A phenylalanine on a helix, flanked by a tyrosine and several aspartates, marked the site where a nanobody was modelled against a carrier domain-containing protein from a Candidatus Rokubacteria bacterium. All structures and changes in binding described here were computed from predicted interfaces, and none was measured.

The target sequence was: MVPKPTEIGEALERFLRSAFSIREGDSGFDRDAQLYDSGFVDSAGVVELIDFLESTFDVGLQDDDVFSDEFTTINGISAIVHQRLATRVSPDEATGTDAARVAPPDR

The starting nanobody was: EVQLVESGGGLVQPGGSLRLSCVGSGRIFRYNIVGWYRQAPGQEPEFLARILLDVLTSYADSVKGRFTISRDLAKSTVYLQMDYLKPEDTAVYYCNARTSSGKEQAWGQGTQVTVSS

Co-folded model of the target and the binder:
């Protein structure tokens, strides 16, 4: 049975609070807080986060998942993990890169 | 405000190497994702490589194994090591820095790389 996004989010929040000593009631940390831009998760932390997700949910995260705008919050990560688990039954072609969303300035 | 300055471009022979640098100033520490892109005249921009913080990397298939991205957070600098250069690598190379949320980004001015015998 595929866990719901809210169940994934509960496990992920518990992990992050424990791993990074984030106190209950911290108004700057919620399911939509920016994990990297706000400094809650650093370089070592992102490696641990990915290891936690892949081992806990038996999921393989792709580069486009990890570099996506959604892989920046508990809710966004939970949705990505859920989507990966839900699509296992019918394997699909790989999605394209996120490069088309970023363009250099005109010259 | 954030500013990015690329350097290290130039003329190189096929099979040669170059190391590009992208130096950031201002609040660059907020920009956790940095990438390299290139554009040749008359072509669409091409993603090459990206790095999250200083640890997770991703590469376009066209450069995997030849290009290496790295970041020195203390120096506010991202590097692109380019080996085994081909004439097809001739382009203007840009660095891009963005917040992981994608809400803010900055581009450098670009540096010309020319691979010609």
């Amino acid at each position: 049975m595929v866990p719901k996004p809210t169940e994934i989010g509960e496990a992920l929040e518990r992990f992050l609070r424990s791993a990074f000593s984030i106190r209950e009631g911290d108004s700057g940390f919620d399911r939509d807080a920016q994990l990297y831009d706000s400094g809650f998760v650093d370089s070592a932390g992102v490696v641990e986060l990915i290891d936690f997700l892949e081992s806990t949910f038996d999921v393989g995260l792709q580069d486009d998942d990890v570099f996506s705008d959604e892989f920046t919050t508990i809710n966004g990560i939970s949705a990505i993990v859920h989507q990966r688990l839900a699509t296992r039954v019918s394997p699909d072609e790989a999605t394209g890169t996120d490069a088309a969303r970023v363009a250099p300035p005109d010259r | 405000e954030v500013q990015l300055v690329e350097s290290g471009g130039g003329l190189v022979q096929p099979g040669g190497s170059l190391r590009l640098s992208c130096v950031g100033s201002g609040r660059i520490f907020r920009y956790n994702i940095v990438g390299w892109y290139r554009q040749a005249p008359g072509q669409e921009p091409e993603f090459l490589a990206r790095i999250l913080l200083d640890v997770l990397t991703s590469y376009a298939d066209s450069v995997k194994g030849r290009f290496t991205i790295s970041r020195d957070l203390a120096k506010s600098t991202v590097y692109l090591q380019m080996d085994y250069l081909k004439p097809e690598d001739t382009a203007v190379y840009y660095c891009n820095a963005r917040t992981s949320s994608g809400k803010e980004q900055a581009w450098g001015q670009g540096t010309q790389v020319t691979v010609s015998s």

Residues are numbered sequentially along each chain, not by an antibody scheme. The nanobody's three binding loops, CDR1 to CDR3, lay across the target's Phe67 and Tyr36 and reached its Asp37, Asp63, Asp64 and Asp69. Each mutant was made from the reference, the best design up to that point, and compared with it.

The first replacement was Ser100 to Trp in CDR3. The serine packed against the target's Tyr36 and hydrogen bonded to its Asp37 through both side chain and backbone. Predicted affinity decreased sharply, and the mutant could not be placed with confidence. The bulky indole probably fitted poorly where a small hydroxyl had served.

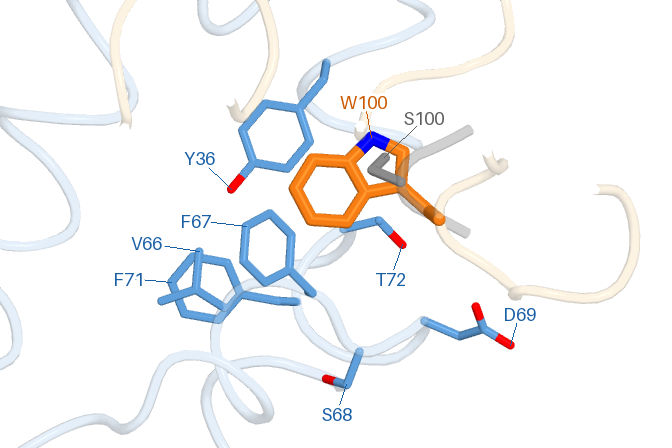
Ser100 to Trp near the target's Tyr36 and Phe67, with the old side chain in gray, the new one in orange and target residues in blue. Dashes in these pictures mark polar contacts in a single prediction; some don't hold up in repeat predictions, and the text doesn't count them.

Next, Asn96, a CDR3 residue with no steady target contact, was changed to Arg. This was predicted to be beneficial. The arginine formed a salt bridge with the target's Asp98 and packed on its Val102, although the binder's Ser101 lost touch with the target's Gln34. A long, positive side chain apparently reached an acidic partner that asparagine could not. Arg96 was carried into the new reference.

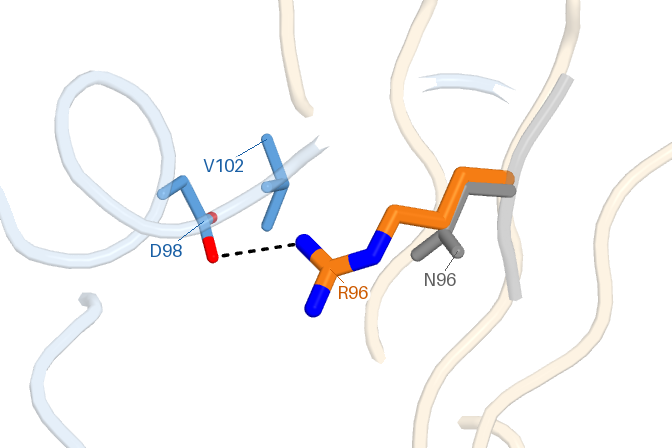
Asn96 to Arg, with the target's Asp98 and Val102.

Arg30 to Tyr in CDR1 was then paired with Val55 to Gln in CDR2. The arginine only grazed the target's Asp37, while the valine rested on its Ser43 and Val47. The modelled interface deteriorated. Tyr30 remained peripheral, and Gln55 kept the valine's partners and added the target's Val46. A polar amide may have suited these valines poorly, but the two replacements could not be judged separately.

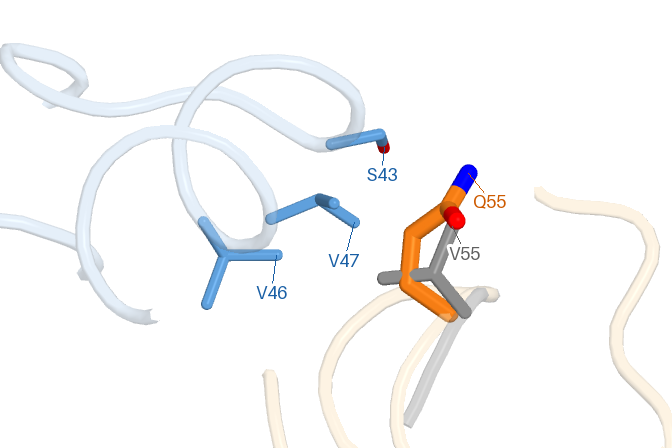
Val55 to Gln beside the target's Ser43, Val46 and Val47.

Thr99 of CDR3, which made only glancing contact with the target's Asp37, was changed to Tyr. The replacement was predicted to be strongly deleterious. The tyrosine engaged the target no further. Although the binder's Ser100 gained a hydrogen bond to the target's Gln34, its Asn32 lost one to the backbone of Tyr36, and its Leu53 and Val55 left Asp42 and Val47. Such scattered changes suggested that the ring had disturbed the seating of the loops.

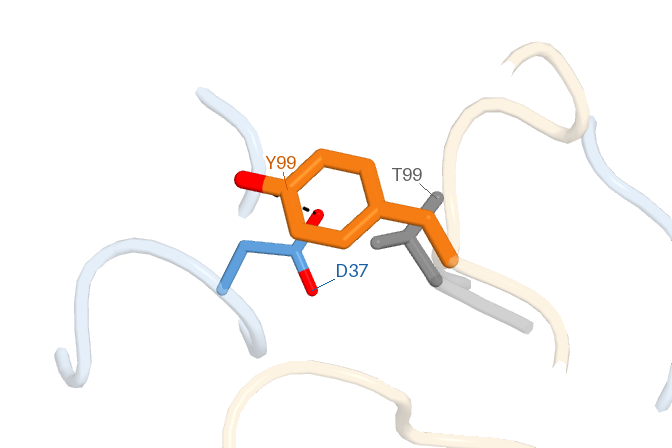
Thr99 to Tyr, with the target's Asp37.

Another mutant changed Val55 to Leu, altering only the CDR2 residue that lay on the target's Ser43 and Val47. Predicted affinity fell steeply. The leucine touched only Ser43, and the binder's Asn32 and Ser101 lost hydrogen bonds to the target's Tyr36 and Asp37, respectively. Since glutamine had also appeared in a poorer mutant, the position seemed to prefer the compact shape of valine, with hydrophobicity alone being insufficient.

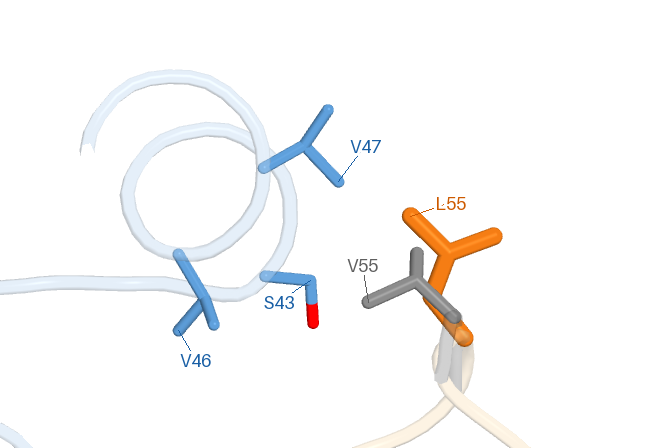
Val55 to Leu against the target's Ser43, Val46 and Val47.

Arg30, at the fringe of the target's Asp37, was next changed to Ser. This was predicted to be neutral, and the reference kept its arginine. The serine was equally remote, and the only addition was a hydrogen bond from the binder's Arg96 to the backbone of the target's Thr97. A positive charge near an acidic surface evidently offered little without a close partner.

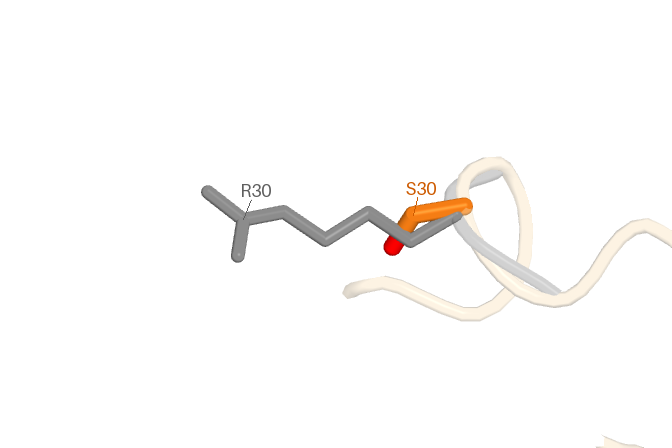
Arg30 to Ser, with no target residue near enough to be drawn.

Thr99 to Asp and Ser100 to Arg were introduced together in CDR3. The threonine lay just within reach of the target's Asp37, to which the serine was hydrogen bonded. The modelled interface deteriorated severely, leaving no reliable binding orientation. Either a carboxylate near Asp37 or a long side chain in the serine's place could have been responsible.

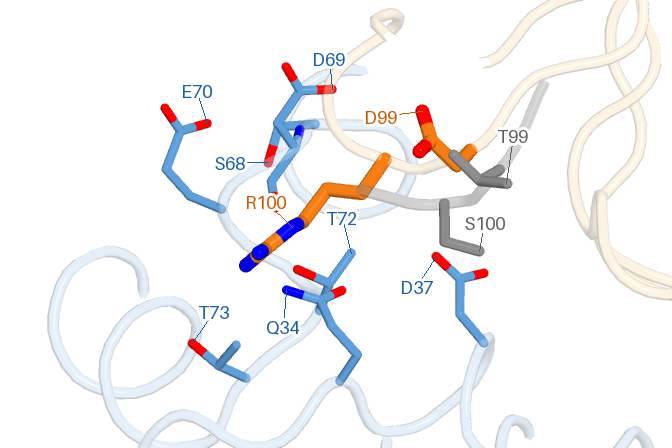
Thr99 to Asp and Ser100 to Arg, laid onto the earlier design's pose near the target's Gln34, Asp37 and Asp69.

The following replacement was Arg98 to His, also in CDR3. This binder arginine formed salt bridges with the target's Asp69 and Asp98 and a hydrogen bond to the backbone of its Phe67. A large decrease in predicted affinity followed. The histidine held no steady contact. Shorter and mostly uncharged, it presumably could neither span the gap nor complement the carboxylates.

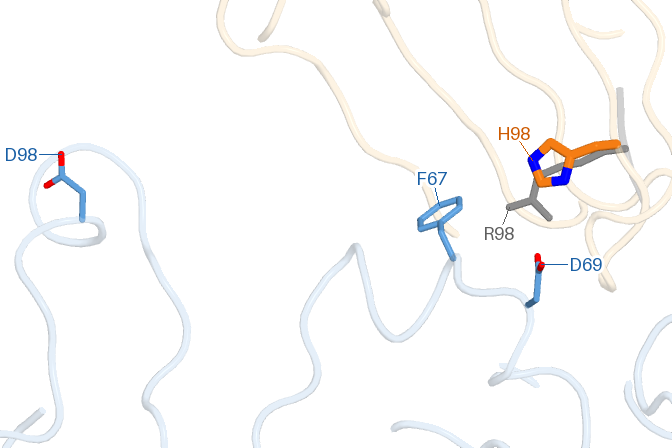
Arg98 to His in the binder, with the target's Phe67, Asp69 and Asp98.

Leu53 to Asn in CDR2 was combined with Ser100 to Gly. The leucine packed on the target's Asp42, and the serine engaged its Tyr36 and Asp37. The pair was predicted to be deleterious. Asn53 hydrogen bonded to the backbone of the target's Ser43, but Gly100 merely brushed the surface, and the binder's Asn32 lost its bonds to Tyr36 and Asp37. The weakened network around Asp37 was a plausible cause, though a cost from removing the leucine could not be excluded.

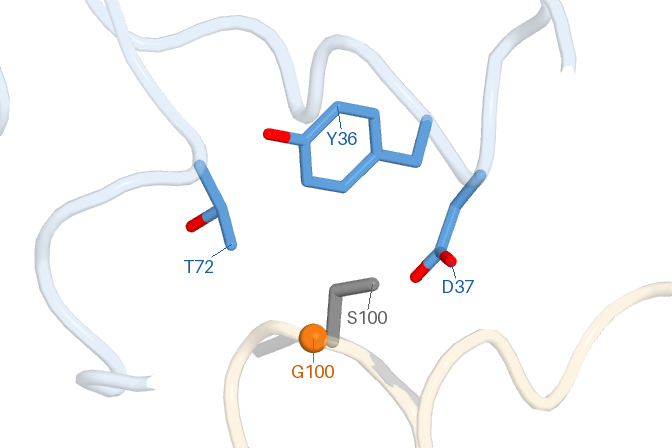
Ser100 to Gly near the target's Tyr36, Asp37 and Thr72.

Ser100, with its hydrogen bonds to the target's Asp37, was then changed to Tyr alone. Predicted affinity decreased greatly. The tyrosine packed on the target's Tyr36 and Thr72 and bonded to the backbone of Val66, but the links from this position to Asp37 disappeared, as did the bond from the binder's Asp54 to the target's Ser43. The position appeared to need a hydroxyl close to the main chain, which none of its substitutes supplied.

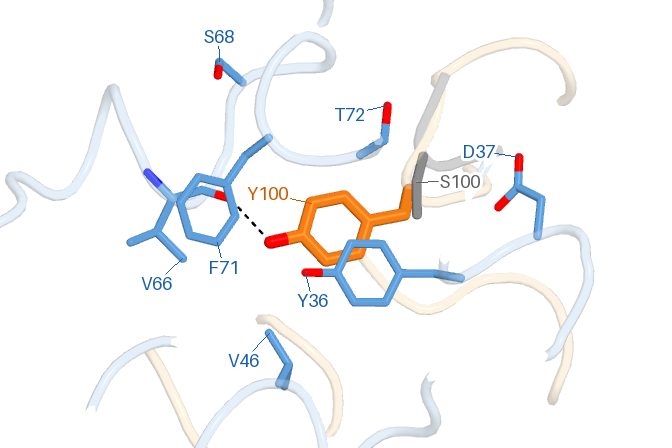
Ser100 to Tyr among the target's Tyr36, Asp37, Val66 and Thr72.

In CDR1, Asn32 to Glu was made alongside Ile33 to Tyr. The asparagine hydrogen bonded to the target's Asp37 and the backbone of its Tyr36, and the isoleucine packed on its Phe67. The result was predicted to be highly deleterious, and the complex had no dependable arrangement. Glutamate may have repelled Asp37, or the tyrosine hydroxyl may have been hard to accommodate; neither was tested alone.

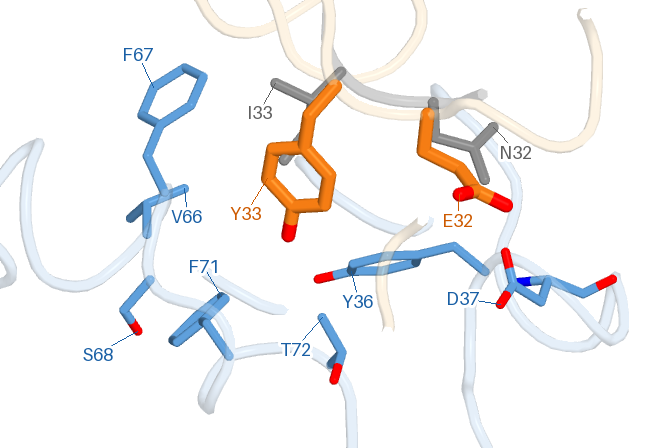
Asn32 to Glu and Ile33 to Tyr near the target's Tyr36, Asp37 and Phe67.

Arg50 to Asp and Ser58 to Gly formed a double mutant in CDR2. The arginine made salt bridges with the target's Asp64 and Asp98, the serine hydrogen bonded to its Asp63, and both touched its Phe67. Predicted affinity dropped sharply, and the position of the nanobody became uncertain. Placing a negative charge among aspartates while removing a hydrogen bond donor probably spoiled the match to this acidic patch.

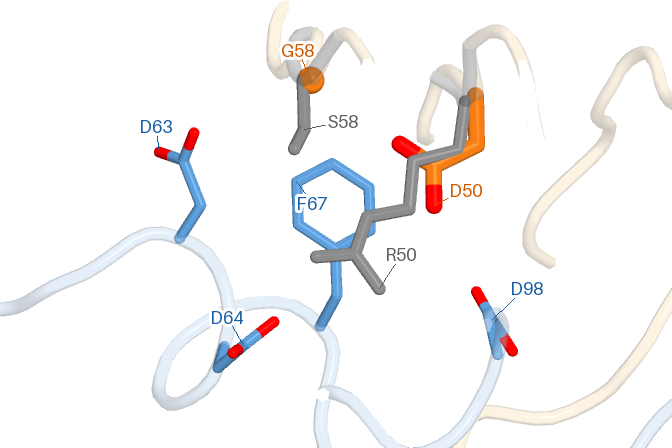
Arg50 to Asp and Ser58 to Gly, laid onto the earlier design's pose beside the target's Asp63, Asp64, Phe67 and Asp98.

Arg50 to Val tested the same partner of the target's Asp64, Asp98 and Phe67 on its own. The modelled interface deteriorated markedly. Valine still packed on Phe67, but the salt bridges were gone, and the binder's Ile33 slipped off the ring. Losing the positive charge thus seemed costly even without introducing a negative one.

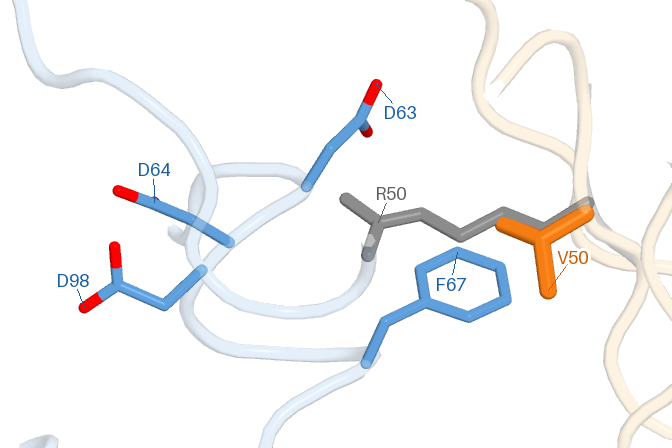
Arg50 to Val, with the target's Asp63, Asp64, Phe67 and Asp98.

The neighboring Ile51, which scarcely reached the target's Phe67, was changed to Phe. This was predicted to be strongly deleterious. The new ring remained marginal, and despite some gains elsewhere, the binder's Arg50 lost its bridge to the target's Asp64 and its Ile33 left Phe67. This position usually points into the nanobody core, so the added bulk may have displaced CDR2 from within.

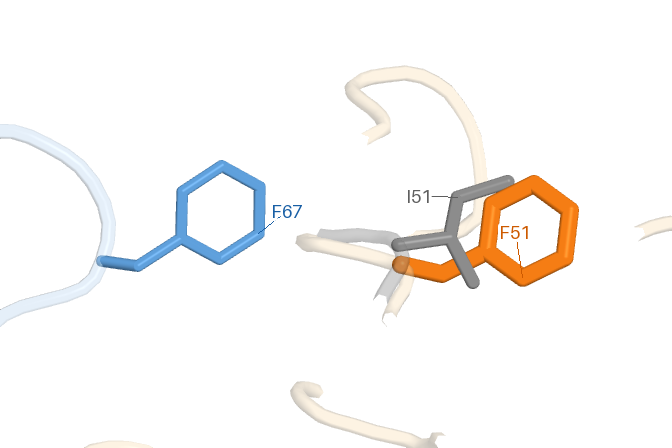
Ile51 to Phe near the target's Phe67.

Ile33, the CDR1 residue resting on the target's Phe67, was next changed to Phe. Predicted affinity increased. The ring retained Phe67 and also reached the target's Tyr36 and Thr72, while the binder's Ser100 shifted its packing from Tyr36 to Thr72 and Ser101 lost a bond to Asp37. Phenylalanine probably filled the space between the target's aromatic residues better, and the earlier tyrosine mutant may have suffered from its hydroxyl or its accompanying glutamate. Phe33 joined Arg96 in the reference.

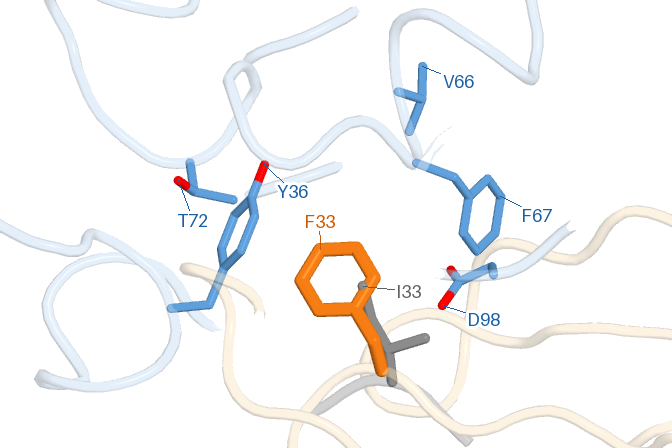
Ile33 to Phe among the target's Tyr36, Phe67 and Thr72.

Leu52 to Phe in CDR2 was then combined with Ser100 to Trp. The leucine packed on the target's Tyr36 and Phe67, and the serine still bonded to its Asp37. The modelled interface deteriorated drastically, with no credible placement of the nanobody. Trp100 had behaved similarly alone, so little could be inferred about Phe52.

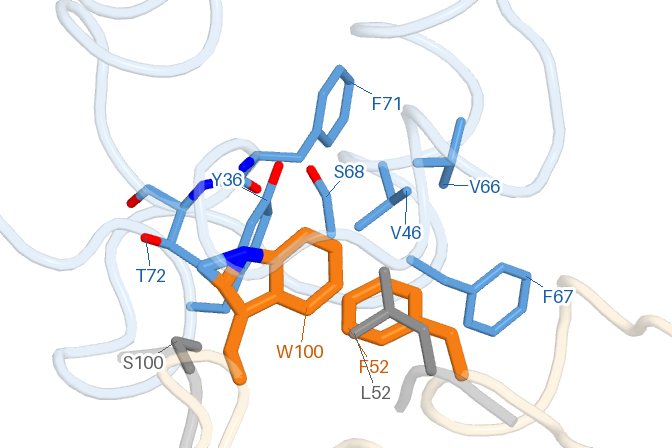
Leu52 to Phe and Ser100 to Trp around the target's Tyr36 and Phe67.

A further CDR2 mutant carried Leu53 to Phe and Leu56 to Val. Both leucines touched the target's Val46, and Leu53 also touched its Asp42. The combination was predicted to be beneficial. Phe53 spread across the target's Tyr36, Asp42, Ser43 and Val46, while Val56 packed on Phe67. The binder's Asn32 lost its bond to Asp37, but Ser101 regained one and Ser100 bonded to the target's Gln34. Fuller coverage of the surface was a likely explanation, though the credit could not be divided. Both replacements entered the reference.

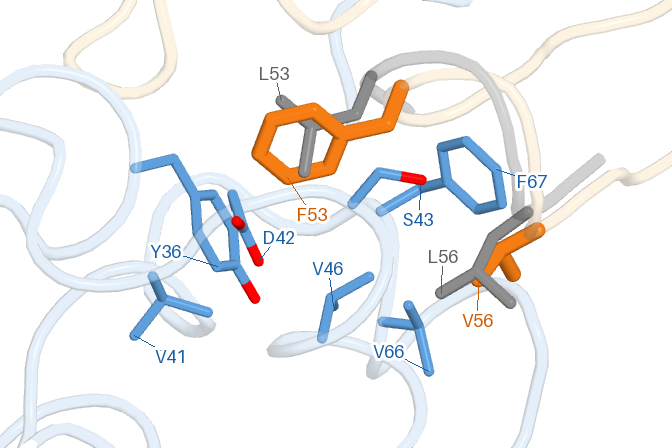
Leu53 to Phe and Leu56 to Val, with the target's Tyr36, Asp42, Ser43, Val46 and Phe67.

Phe53, lying across the target's Tyr36, Asp42, Ser43 and Val46, was then changed to Val, with Val56 retained. The decrease in predicted affinity was large. Val53 reached only Ser43, and renewed hydrogen bonds from the binder's Asn32 did not compensate. This supported a need for a broad hydrophobic side chain here, consistent with the earlier mutant containing Asn53.

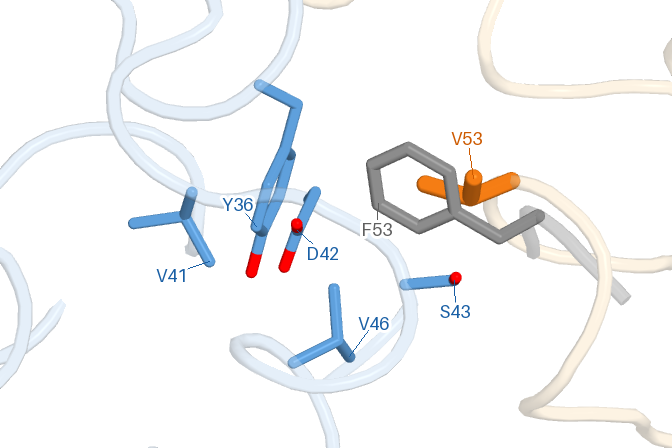
Phe53 to Val beside the target's Tyr36, Asp42, Ser43 and Val46.

The best design overall therefore contained Ile33 to Phe, Leu53 to Phe, Leu56 to Val and Asn96 to Arg. Its interface was modelled with confidence, and its predicted affinity was far above that of the starting nanobody.

Its sequence was: EVQLVESGGGLVQPGGSLRLSCVGSGRIFRYNFVGWYRQAPGQEPEFLARILFDVVTSYADSVKGRFTISRDLAKSTVYLQMDYLKPEDTAVYYCRARTSSGKEQAWGQGTQVTVSS

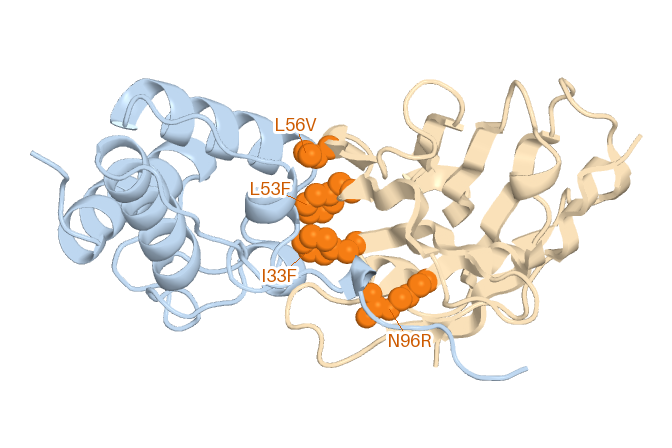
The final complex, with the target in pale blue, the binder in pale orange and the side chains that differ from the start as orange spheres.

For this target, the predictions favored a hydrophobic center bordered by positive charges and small hydrogen bond donors. The binder's Phe33, Leu52, Phe53 and Val56 covered the surface around the target's Tyr36 and Phe67, with phenylalanine preferred at 33 and 53 and compact valine at 55. Arginines at binder positions 50 and 98 met the target's Asp64, Asp69 and Asp98, and another at 96 reached toward its C-terminal Val102. Serine at binder position 100 served the target's Asp37, while position 30 tolerated a much smaller residue. The predictions disfavored removing the arginines at 50 or 98, lengthening the binder's Val55, shrinking its Phe53, or placing rings at 51, 99 or 100. Acidic replacements near the target's aspartates also fared poorly, although they were examined only in double mutants.